The target was the Microcin J25-processing protein McjB C-terminal domain-containing protein from Cellulosimicrobium.

Target sequence: MSVRSAVGAFWRGARRLPPRQWPGVLRTVALVACVETGLRTARLPRVARWLGVPLAEAGPCAGSGTPGATGSEPMPLELAPRERAGVRDARRVLSVPGVDGTCLRQALVVGHVLRRRGPRLVLGVAKRDGTVSAHAWVEVQGWVVDDFHLHAGRPAGFERLPATPA

Starting nanobody, numbered sequentially along the chain: QVQLVESGGGLVQAGGSLRLSCAASGITLSFFTVAWYRQDPGKQRALVARIYGSISTYYDDSVKGRFTISRDNAKNTVHLQMNSLKPEDTAVYYCNADDYIDKLNYWGQGTQVTVSS

The two are predicted to dock like this:
């Protein structure tokens, strides 16, 4: 999928939106571009910190706040109108065919939108049949935000990586 | 116009299986948390199973190991595979789609599941 095809698909989608939603979508496109530039020019922990979504630390607080650890759903997450619009716009932009919507980029963009809530970027790995898979998500106020949904627990089969490498 | 249409219900003997389907029009289910609820006569609807995003799920204790909820985004549908059915599973089953981002909540009309002993 070329950049030109992705831009065309984006504009076809954007024309279906009410004009009042265009500024938020354009702001989100700029945010995605900033994330891309940051990931190409700096290391992940720095980019995450700049976006307000620092990497989760392996510490007493991180373990106690793990979503789904008790087998029940966390307290309801009541998003502010601007937060809801921002997550919606992130979903729209990152779901366009040809846009790089990897789990890391989704986590960084959504985490930035929710930055006032103290989100943490979490990296996890799974090993299956000798193959290692990596995944990134956001933890915020007892919820996991992954694939633009709220989840009561971490993605199945993934183990959280230590915040500090050995 | 948004519609959720349940199908796949019916009469089945105890120990049998049914597969419920929830097809959506007017919305893209991949953006929604989708759940199956059941309603017994004279009671409020009770949560049976919920799927968050692609694979994260929740099940009521009474159906764990017997029911499986799944999502088919290509067909814009969600399914509930109901195995090892018991007479206690007899109820009207409803599909629910909830989007916390836009605060949208939609319900289907329901499908009857009857399990005979």
């Amino acid at each position: 999928m070329s950049v030109r095809s992705a831009v065309g698909a984006f504009w076809r989608g954007a024309r279906r939106l009410p004009p009042r939603q265009w500024p938020g979508v354009l702001r989100t496109v700029a945010l995605v571009a900033c994330v891309e530039t940051g990931l190409r020019t700096a290391r992940l922990p720095r980019v995450a910190r700049w976006l307000g979504v620092p990497l989760a630390e392996a510490g007493p607080c991180a373990g106690s706040g793990t979503p789904g650890a008790t087998g029940s759903e966390p307290m309801p997450l009541e998003l502010a109108p601007r937060e809801r619009a921002g997550v919606r716009d992130a979903r729209r932009v990152l779901s366009v065919p040809g846009v790089d919507g990897t789990c890391l980029r989704q986590a960084l963009v959504v985490g930035h939108v929710l930055r006032r809530r103290g989100p943490r970027l979490v990296l996890g790995v799974a090993k299956r049949d000798g193959t290692v898979s990596a995944h990134a998500w956001v933890e915020v106020q007892g919820w996991v935000v992954d694939d633009f949904h709220l989840h009561a627990g971490r993605p199945a089969g993934f183990e959280r990586l230590p915040a500090t490498p050995a | 116009q948004v519609q959720l249409v349940e199908s796949g219900g019916g009469l089945v003997q105890a120990g049998g299986s049914l597969r419920l389907s929830c097809a959506a029009s007017g919305i893209t289910l991949s953006f929604f948390t989708v759940a199956w609820y059941r309603q017994d006569p004279g009671k409020q609807r009770a949560l049976v199973a919920r799927i968050y995003g692609s694979i994260s799920t929740y099940y009521d204790d009474s159906v764990k190991g017997r029911f499986t909820i799944s999502r088919d985004n290509a067909k814009n549908t969600v399914h509930l595979q109901m195995n090892s059915l018991k007479p206690e599973d007899t109820a009207v089953y409803y599909c629910n789609a909830d989007d916390y981002i836009d605060k949208l909540n939609y319900w289907g009309q329901g499908t009857q599941v009857t399990v005979s002993s």

Every structure and outcome here reflects how a prediction model saw the interface, and none was measured in the lab.

The first variant made the edit G53→D in the nanobody's CDR2, and it ranked worse than the starting design. Aspartate added a negative charge and took away some of glycine's backbone freedom. Neither design could be placed on the target with confidence, however, so there were no reliable contacts to explain the drop. Glycine stayed.

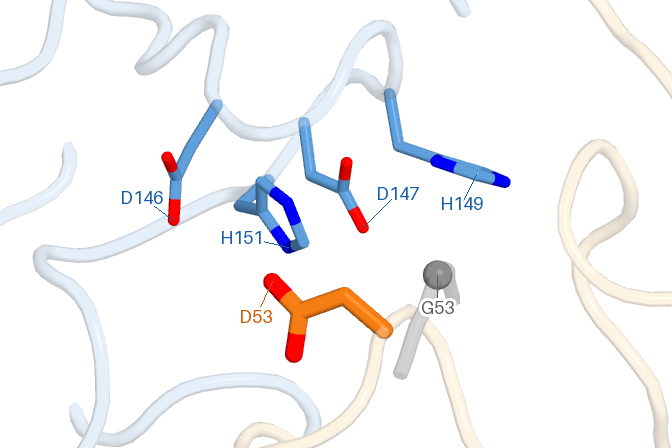
G53→D, with the old side chain in gray, the new one in orange, and target residues D146, D147, H149 and H151 in blue. Each close-up shows one of several predicted models, with close polar atoms joined by dashes; the description keeps to bonds found in a majority of the models.

With F31→D in CDR1, predicted binding was essentially unchanged. Trading an aromatic ring for a small acid was a substantial chemical change, but the nanobody's position remained uncertain, so the result said little about what this site preferred. The edit was not kept.

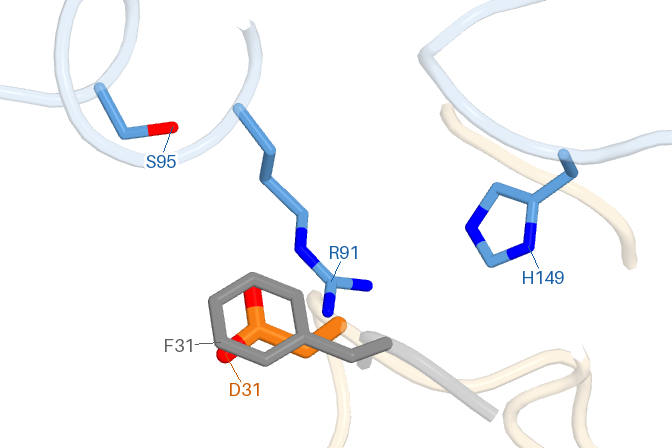
F31→D, shown with target residues R91, S95 and H149.

The next variant combined F31→W in CDR1, G53→L in CDR2 and Y100→N in CDR3, and it was inferior by the score. It added bulk to the first two loops and removed an aromatic ring from the third. There was still no dependable binding mode, and no single edit could be blamed. The starting sequence remained the best design so far.

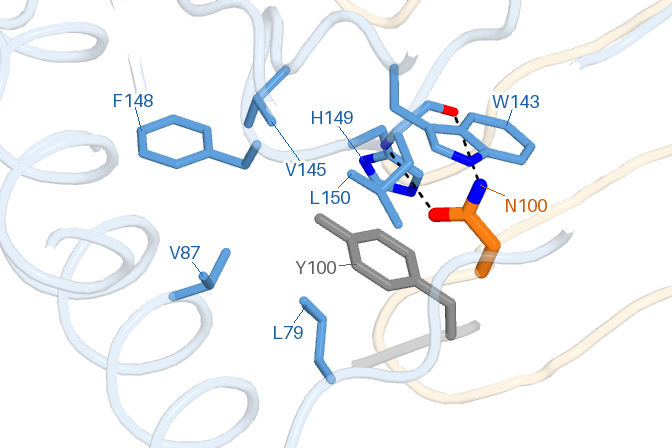
Y100→N, with target residues including L79, W143, H149 and L150.

The edit D102→E in CDR3 improved predicted binding. The nanobody now took up a defined position, in which its E102 lay against target R88 and formed salt bridges with both R88 and R91. These arginines sat about a helical turn apart. Since the edit preserved the negative charge, the likely benefit was reach, with glutamate's extra methylene bringing the carboxylate within range of them. This became the best design so far.

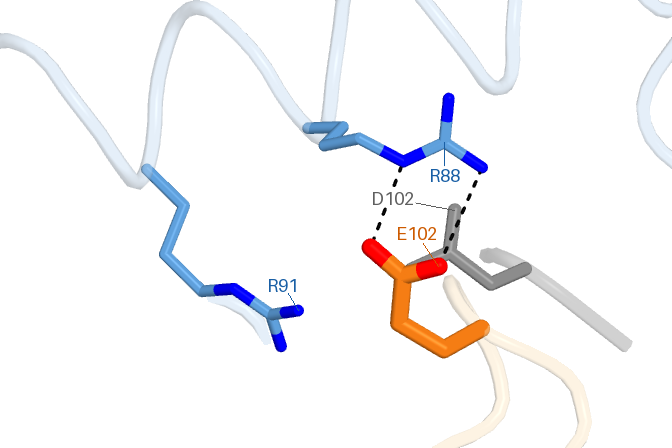
D102→E beside target residues R88 and R91.

On that background, F31→L in CDR1, S56→P in CDR2 and Y100→S in CDR3 together ranked far worse. Beforehand, binder F31 had rested on target R91, binder S56 had hydrogen-bonded to target H151, and binder Y100 had lain against target L79, H149 and L150. Afterward the model could no longer settle on a placement. Losing the tyrosine ring or constraining CDR2 with proline could each have been costly, but the variant did not separate the edits, and all were dropped.

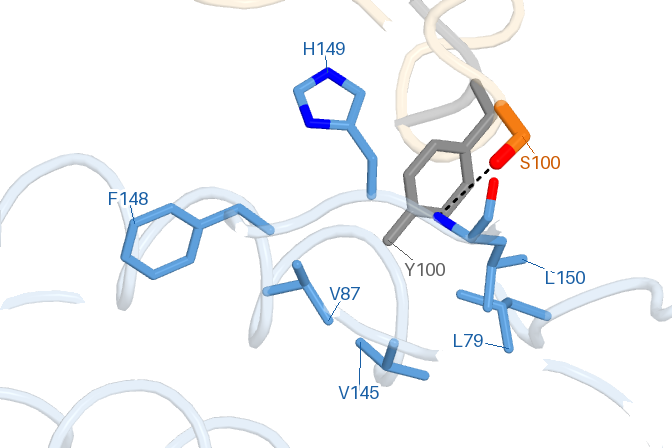
Y100→S, with target residues including L79, V87, H149 and L150.

A variant joining F31→L in CDR1 with Y52→L and Y58→M in CDR2 was predicted to boost binding. The nanobody shifted on the target. Its L52 kept the contact that tyrosine had made with target H151 and added V144, while its M58 reached target G153, where Y58 had found no consistent partner. Binder L31 only grazed target R91 and H149.

Elsewhere, binder T33 gained a hydrogen bond to target H149, and binder R50 came to lie against target H151 and hydrogen-bond to it. Target H149 lost its contact with binder Y100 and its bond to the backbone of binder F32. Slimmer side chains may have let CDR2 seat more comfortably, though the credit belonged to the set. All three edits were carried forward with E102.

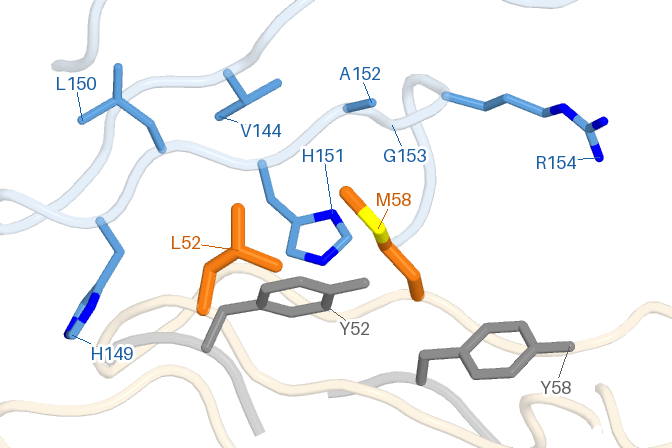
Y52→L and Y58→M, with target residues including V144, H151 and G153.

Predicted binding was much weaker with S54→G and S56→K in CDR2 plus K103→N in CDR3. In the best design so far, binder S56 hydrogen-bonded to target D146, binder S54 had no regular partner, and binder K103 lay against target R84 despite their shared positive charge. Relieving that repulsion and offering lysine to an aspartate looked reasonable on paper, yet the complex lost its well-defined arrangement. The contacts did not reveal which edit was responsible, and none was kept.

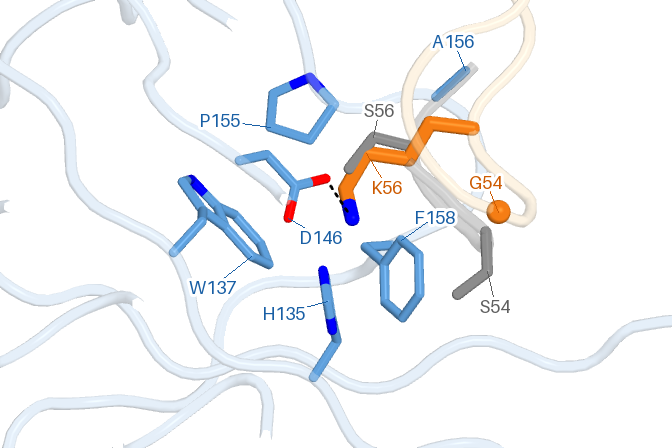
S56→K and S54→G, with target residues including H135, W137, D146 and F158.

The edit T33→S in CDR1 ranked far better. Threonine had hydrogen-bonded to target H149 and leaned on H151, whereas serine touched both histidines and directed its hydrogen bond to H151. The chemical difference was only a methyl group, which suggested that space beside these rings was tight and that a small, unbranched side chain fitted more easily. The contact changes were modest for so large a gain, leaving that explanation tentative. S33 joined the best design so far.

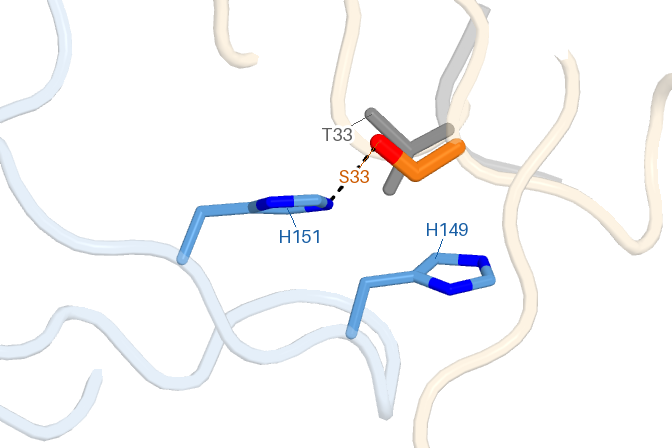
T33→S beside target residues H149 and H151.

Restoring the original CDR2 tyrosine with M58→Y reduced predicted binding. Methionine had by now been lying across target V144, H151, G153 and R154. Tyrosine gave up V144 but added P155 and a hydrogen bond to D146, which locally seemed a fair trade. In CDR3, however, binder D98, Y100 and I101 lost their contacts with target H151, W143 and L150, respectively. The flexible methionine probably accommodated this surface without disturbing the other loop as the rigid ring did. M58 was retained.

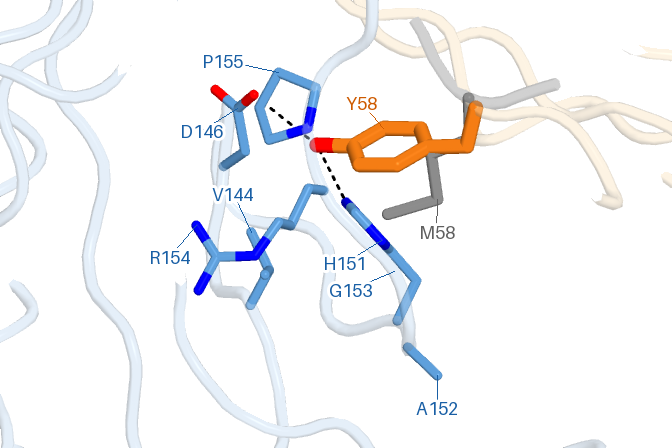
M58→Y, with target residues including V144, D146, H151 and P155.

The CDR2 edits L52→T, G53→K and I55→L, made together, were far inferior by the score. Binder residue 52 moved from target H151 to D147, and L55 failed to hold isoleucine's contact with target F158. Where glycine had only brushed the target, K53 made a backbone hydrogen bond to target D147 but also brought a positive charge close to target R91.

New backbone hydrogen bonds from binder S54 and D98 came alongside the loss of binder S33's hold on target H151 and binder M58's on target V144. Charge repulsion and poorer nonpolar packing were both plausible causes, and the variant was set aside.

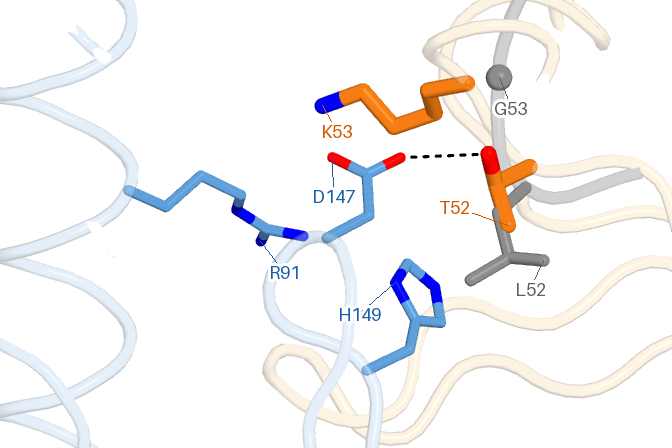
L52→T and G53→K with target R91, D147 and H149, the old binder overlaid on the new pose.

With S56→L in CDR2, predicted binding was stronger. Serine had hydrogen-bonded to target H135 and D146 and touched P155. Leucine gave up those bonds and nestled among target H135, W137, D146, P155 and F158. This ring-rich patch apparently rewarded a nonpolar side chain that could cover it more than a small hydroxyl.

Nearby, binder L52 gained contacts with target H149 and L150, and the backbone of binder S54 bonded to target D147. Binder M58 let go of target R154, and binder S33 lost its interactions with target H151, so that particular hydrogen bond seemed dispensable. L56 was carried forward.

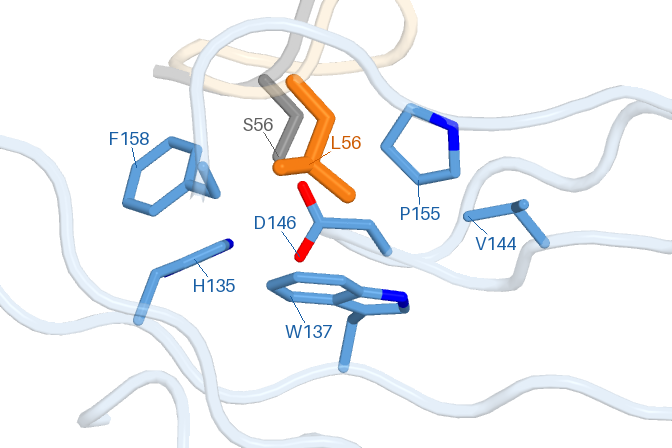
S56→L among target residues including H135, W137, P155 and F158.

The edit Y100→F in CDR3 ranked about the same. Removing the hydroxyl eliminated hydrogen bonds to the backbone of target L77 and L79, and packing against R84 went too. The ring still lay on target L79, W143 and L150, and the residue's backbone bond to R84 survived. Binder S33 and D98 gained hydrogen bonds to target H151, while CDR2 loosened at target L150 and D147. Either the ring mattered more than its hydroxyl or these changes offset one another. Tyrosine stayed.

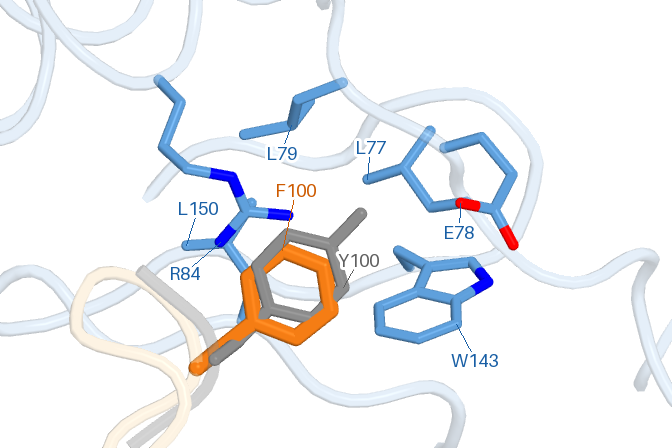
Y100→F, with target residues including L77, L79, R84, W143 and L150.

In CDR1, S33→V was predicted to diminish binding sharply. Valine kept serine's contact with target H149 and added H151, and binder M58 regained target R154. But binder L52 came away from target H149 and L150, and binder S54 lost its backbone bond to target D147. Like threonine, valine branches at the β-carbon, and that bulk may have propped the neighboring CDR2 off the target. An added contact at the edited residue was thus a poor guide to the whole interface. Serine was kept.

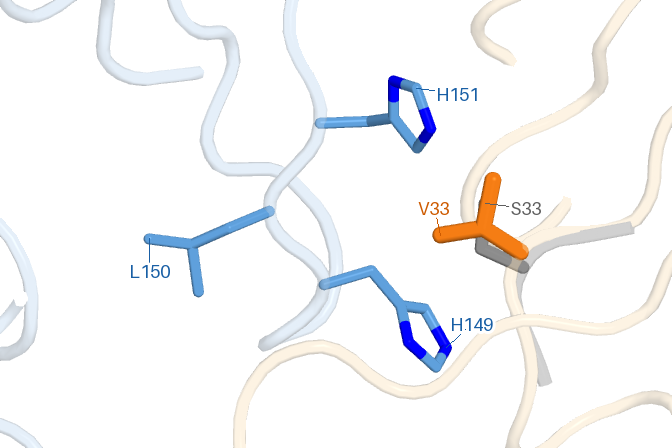
S33→V beside target residues H149, L150 and H151.

A variant with S33→T in CDR1, S54→Y in CDR2 and E102→P in CDR3 ranked far worse. Binder T33 touched target H151 in place of H149, and binder Y54 merely skimmed target D146 and D147, without serine's backbone bond. Proline lost glutamate's packing and salt bridge with target R88. Binder L52 also left target H149 and L150, and binder Y100 lost its bond to the backbone of target L79. Earlier single edits made positions 33 and 102 the natural suspects, although their shares could not be assigned. The best design so far stood.

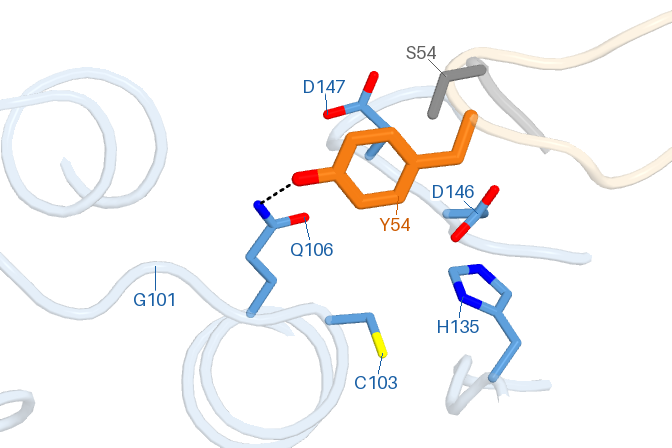
S54→Y, with target residues including H135, D146 and D147.

Combining L52→Y and L56→Y in CDR2 with I101→L in CDR3 greatly reduced predicted binding. The nanobody moved, and its Y56 touched only target H151, abandoning the patch that leucine had covered. Binder Y52 met target H149 and H151 but lost V144 and L150. Binder L101 stayed on the target helix, reaching R91 while losing L150 and the backbone bond to R88. New interactions, including a salt bridge from binder R50 to target E73, did not compensate. The aromatic rings may have been too bulky for the previous fit, though the CDR3 edit could also have contributed. None was adopted.

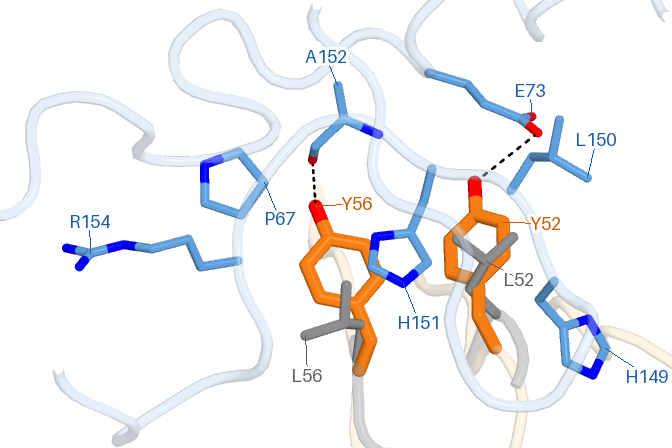
L56→Y and L52→Y with target residues including E73, H149 and H151, the old binder overlaid on the new pose.

Made alone, the CDR2 edit S54→Y left predicted binding about where it was. The hydrogen bond to target D147 persisted, and binder L52 picked up a contact with target D146. Because residue 54 bonded through its backbone, its side chain probably mattered little. This also suggested that Y54 by itself had not caused the fall seen when it accompanied T33 and P102. Serine remained.

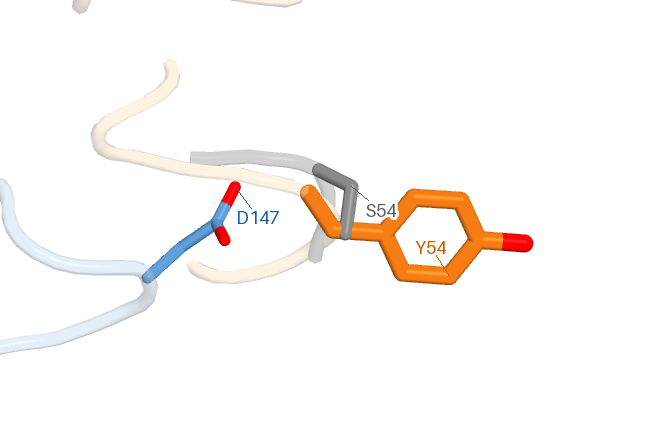
S54→Y beside target residue D147.

The CDR1 edit F32→S was neither superior nor inferior by the score. Both phenylalanine and serine made only glancing contact with target H149, so the large ring appeared to have contributed little to the interface. The best design so far kept F32.

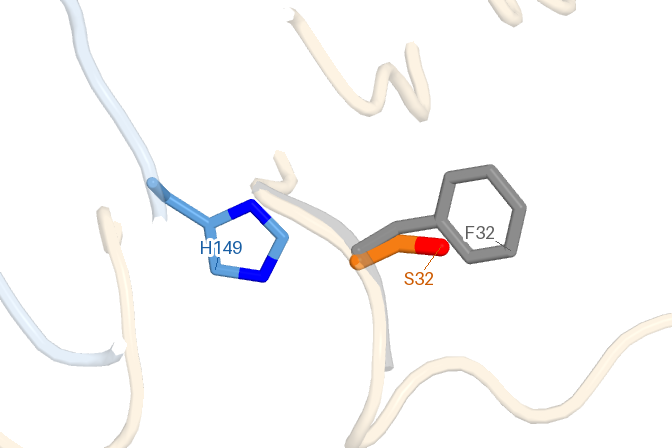
F32→S beside target residue H149.

With L56→Y alone in CDR2, predicted binding was far weaker. Tyrosine hydrogen-bonded to target D146 and touched V144, H151, R154 and P155, but it lost leucine's contacts with H135, W137 and F158. The nanobody shifted, gaining a salt bridge from its E102 to target R91, while its R50 lost the bond to target H151 and its L52 left target V144 and L150. Tyrosine was probably too long or rigid for the site that leucine occupied, and L56 stayed.

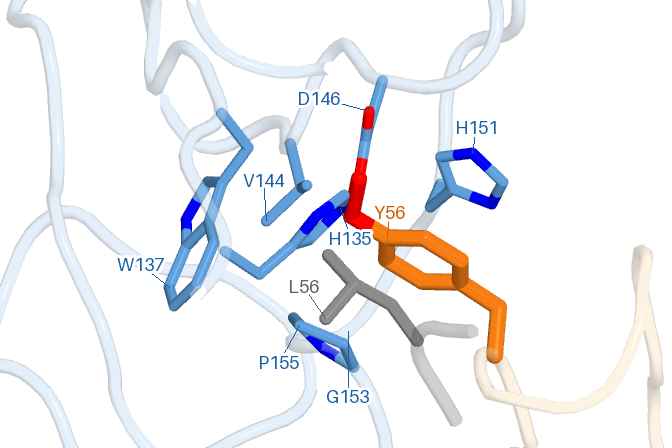
L56→Y, with target residues including H135, W137, D146 and H151.

The best design overall was the one reached with S56→L, carrying F31→L, T33→S, Y52→L, S56→L, Y58→M and D102→E. It ranked far better than the start, and its interface was predicted with confidence.

Final sequence: QVQLVESGGGLVQAGGSLRLSCAASGITLSLFSVAWYRQDPGKQRALVARILGSILTMYDDSVKGRFTISRDNAKNTVHLQMNSLKPEDTAVYYCNADDYIEKLNYWGQGTQVTVSS

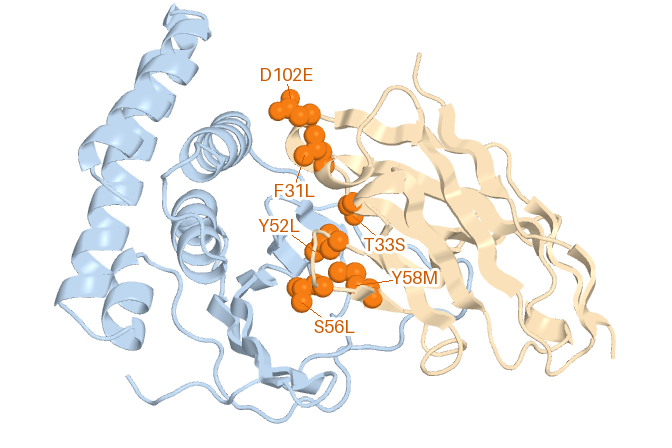
The whole final complex, with the target in pale blue, the binder in pale orange and side chains that differ from the start as orange spheres.

Taken together, the predictions favored a binder that presented medium-sized nonpolar side chains from CDR2. Binder L56 covered the target patch of H135, W137, P155 and F158, with binder I55 alongside, while binder L52 and M58 shared target V144. Single edits supported the choices at 56 and 58, whereas 52 and 55 changed only in combinations. Beside target H149 and H151, the preference was for a small, unbranched serine at binder position 33, with binder R50 engaging H151.

In CDR3, the favored arrangement had an aromatic ring at 100 against target L79, W143 and L150, isoleucine at 101 against the target helix, and acids facing its arginines, with binder E102 paired to R88 and binder D99 to R91. Binder positions 32 and 54 tolerated the single edits tried. The predictions argued against β-branching at 33, tyrosine at 56 or 58, and the shorter aspartate at 102. On the less certain evidence of combined edits, they also disfavored lysine at 53 or 56, proline at 56 or 102, and loss of the ring at 100.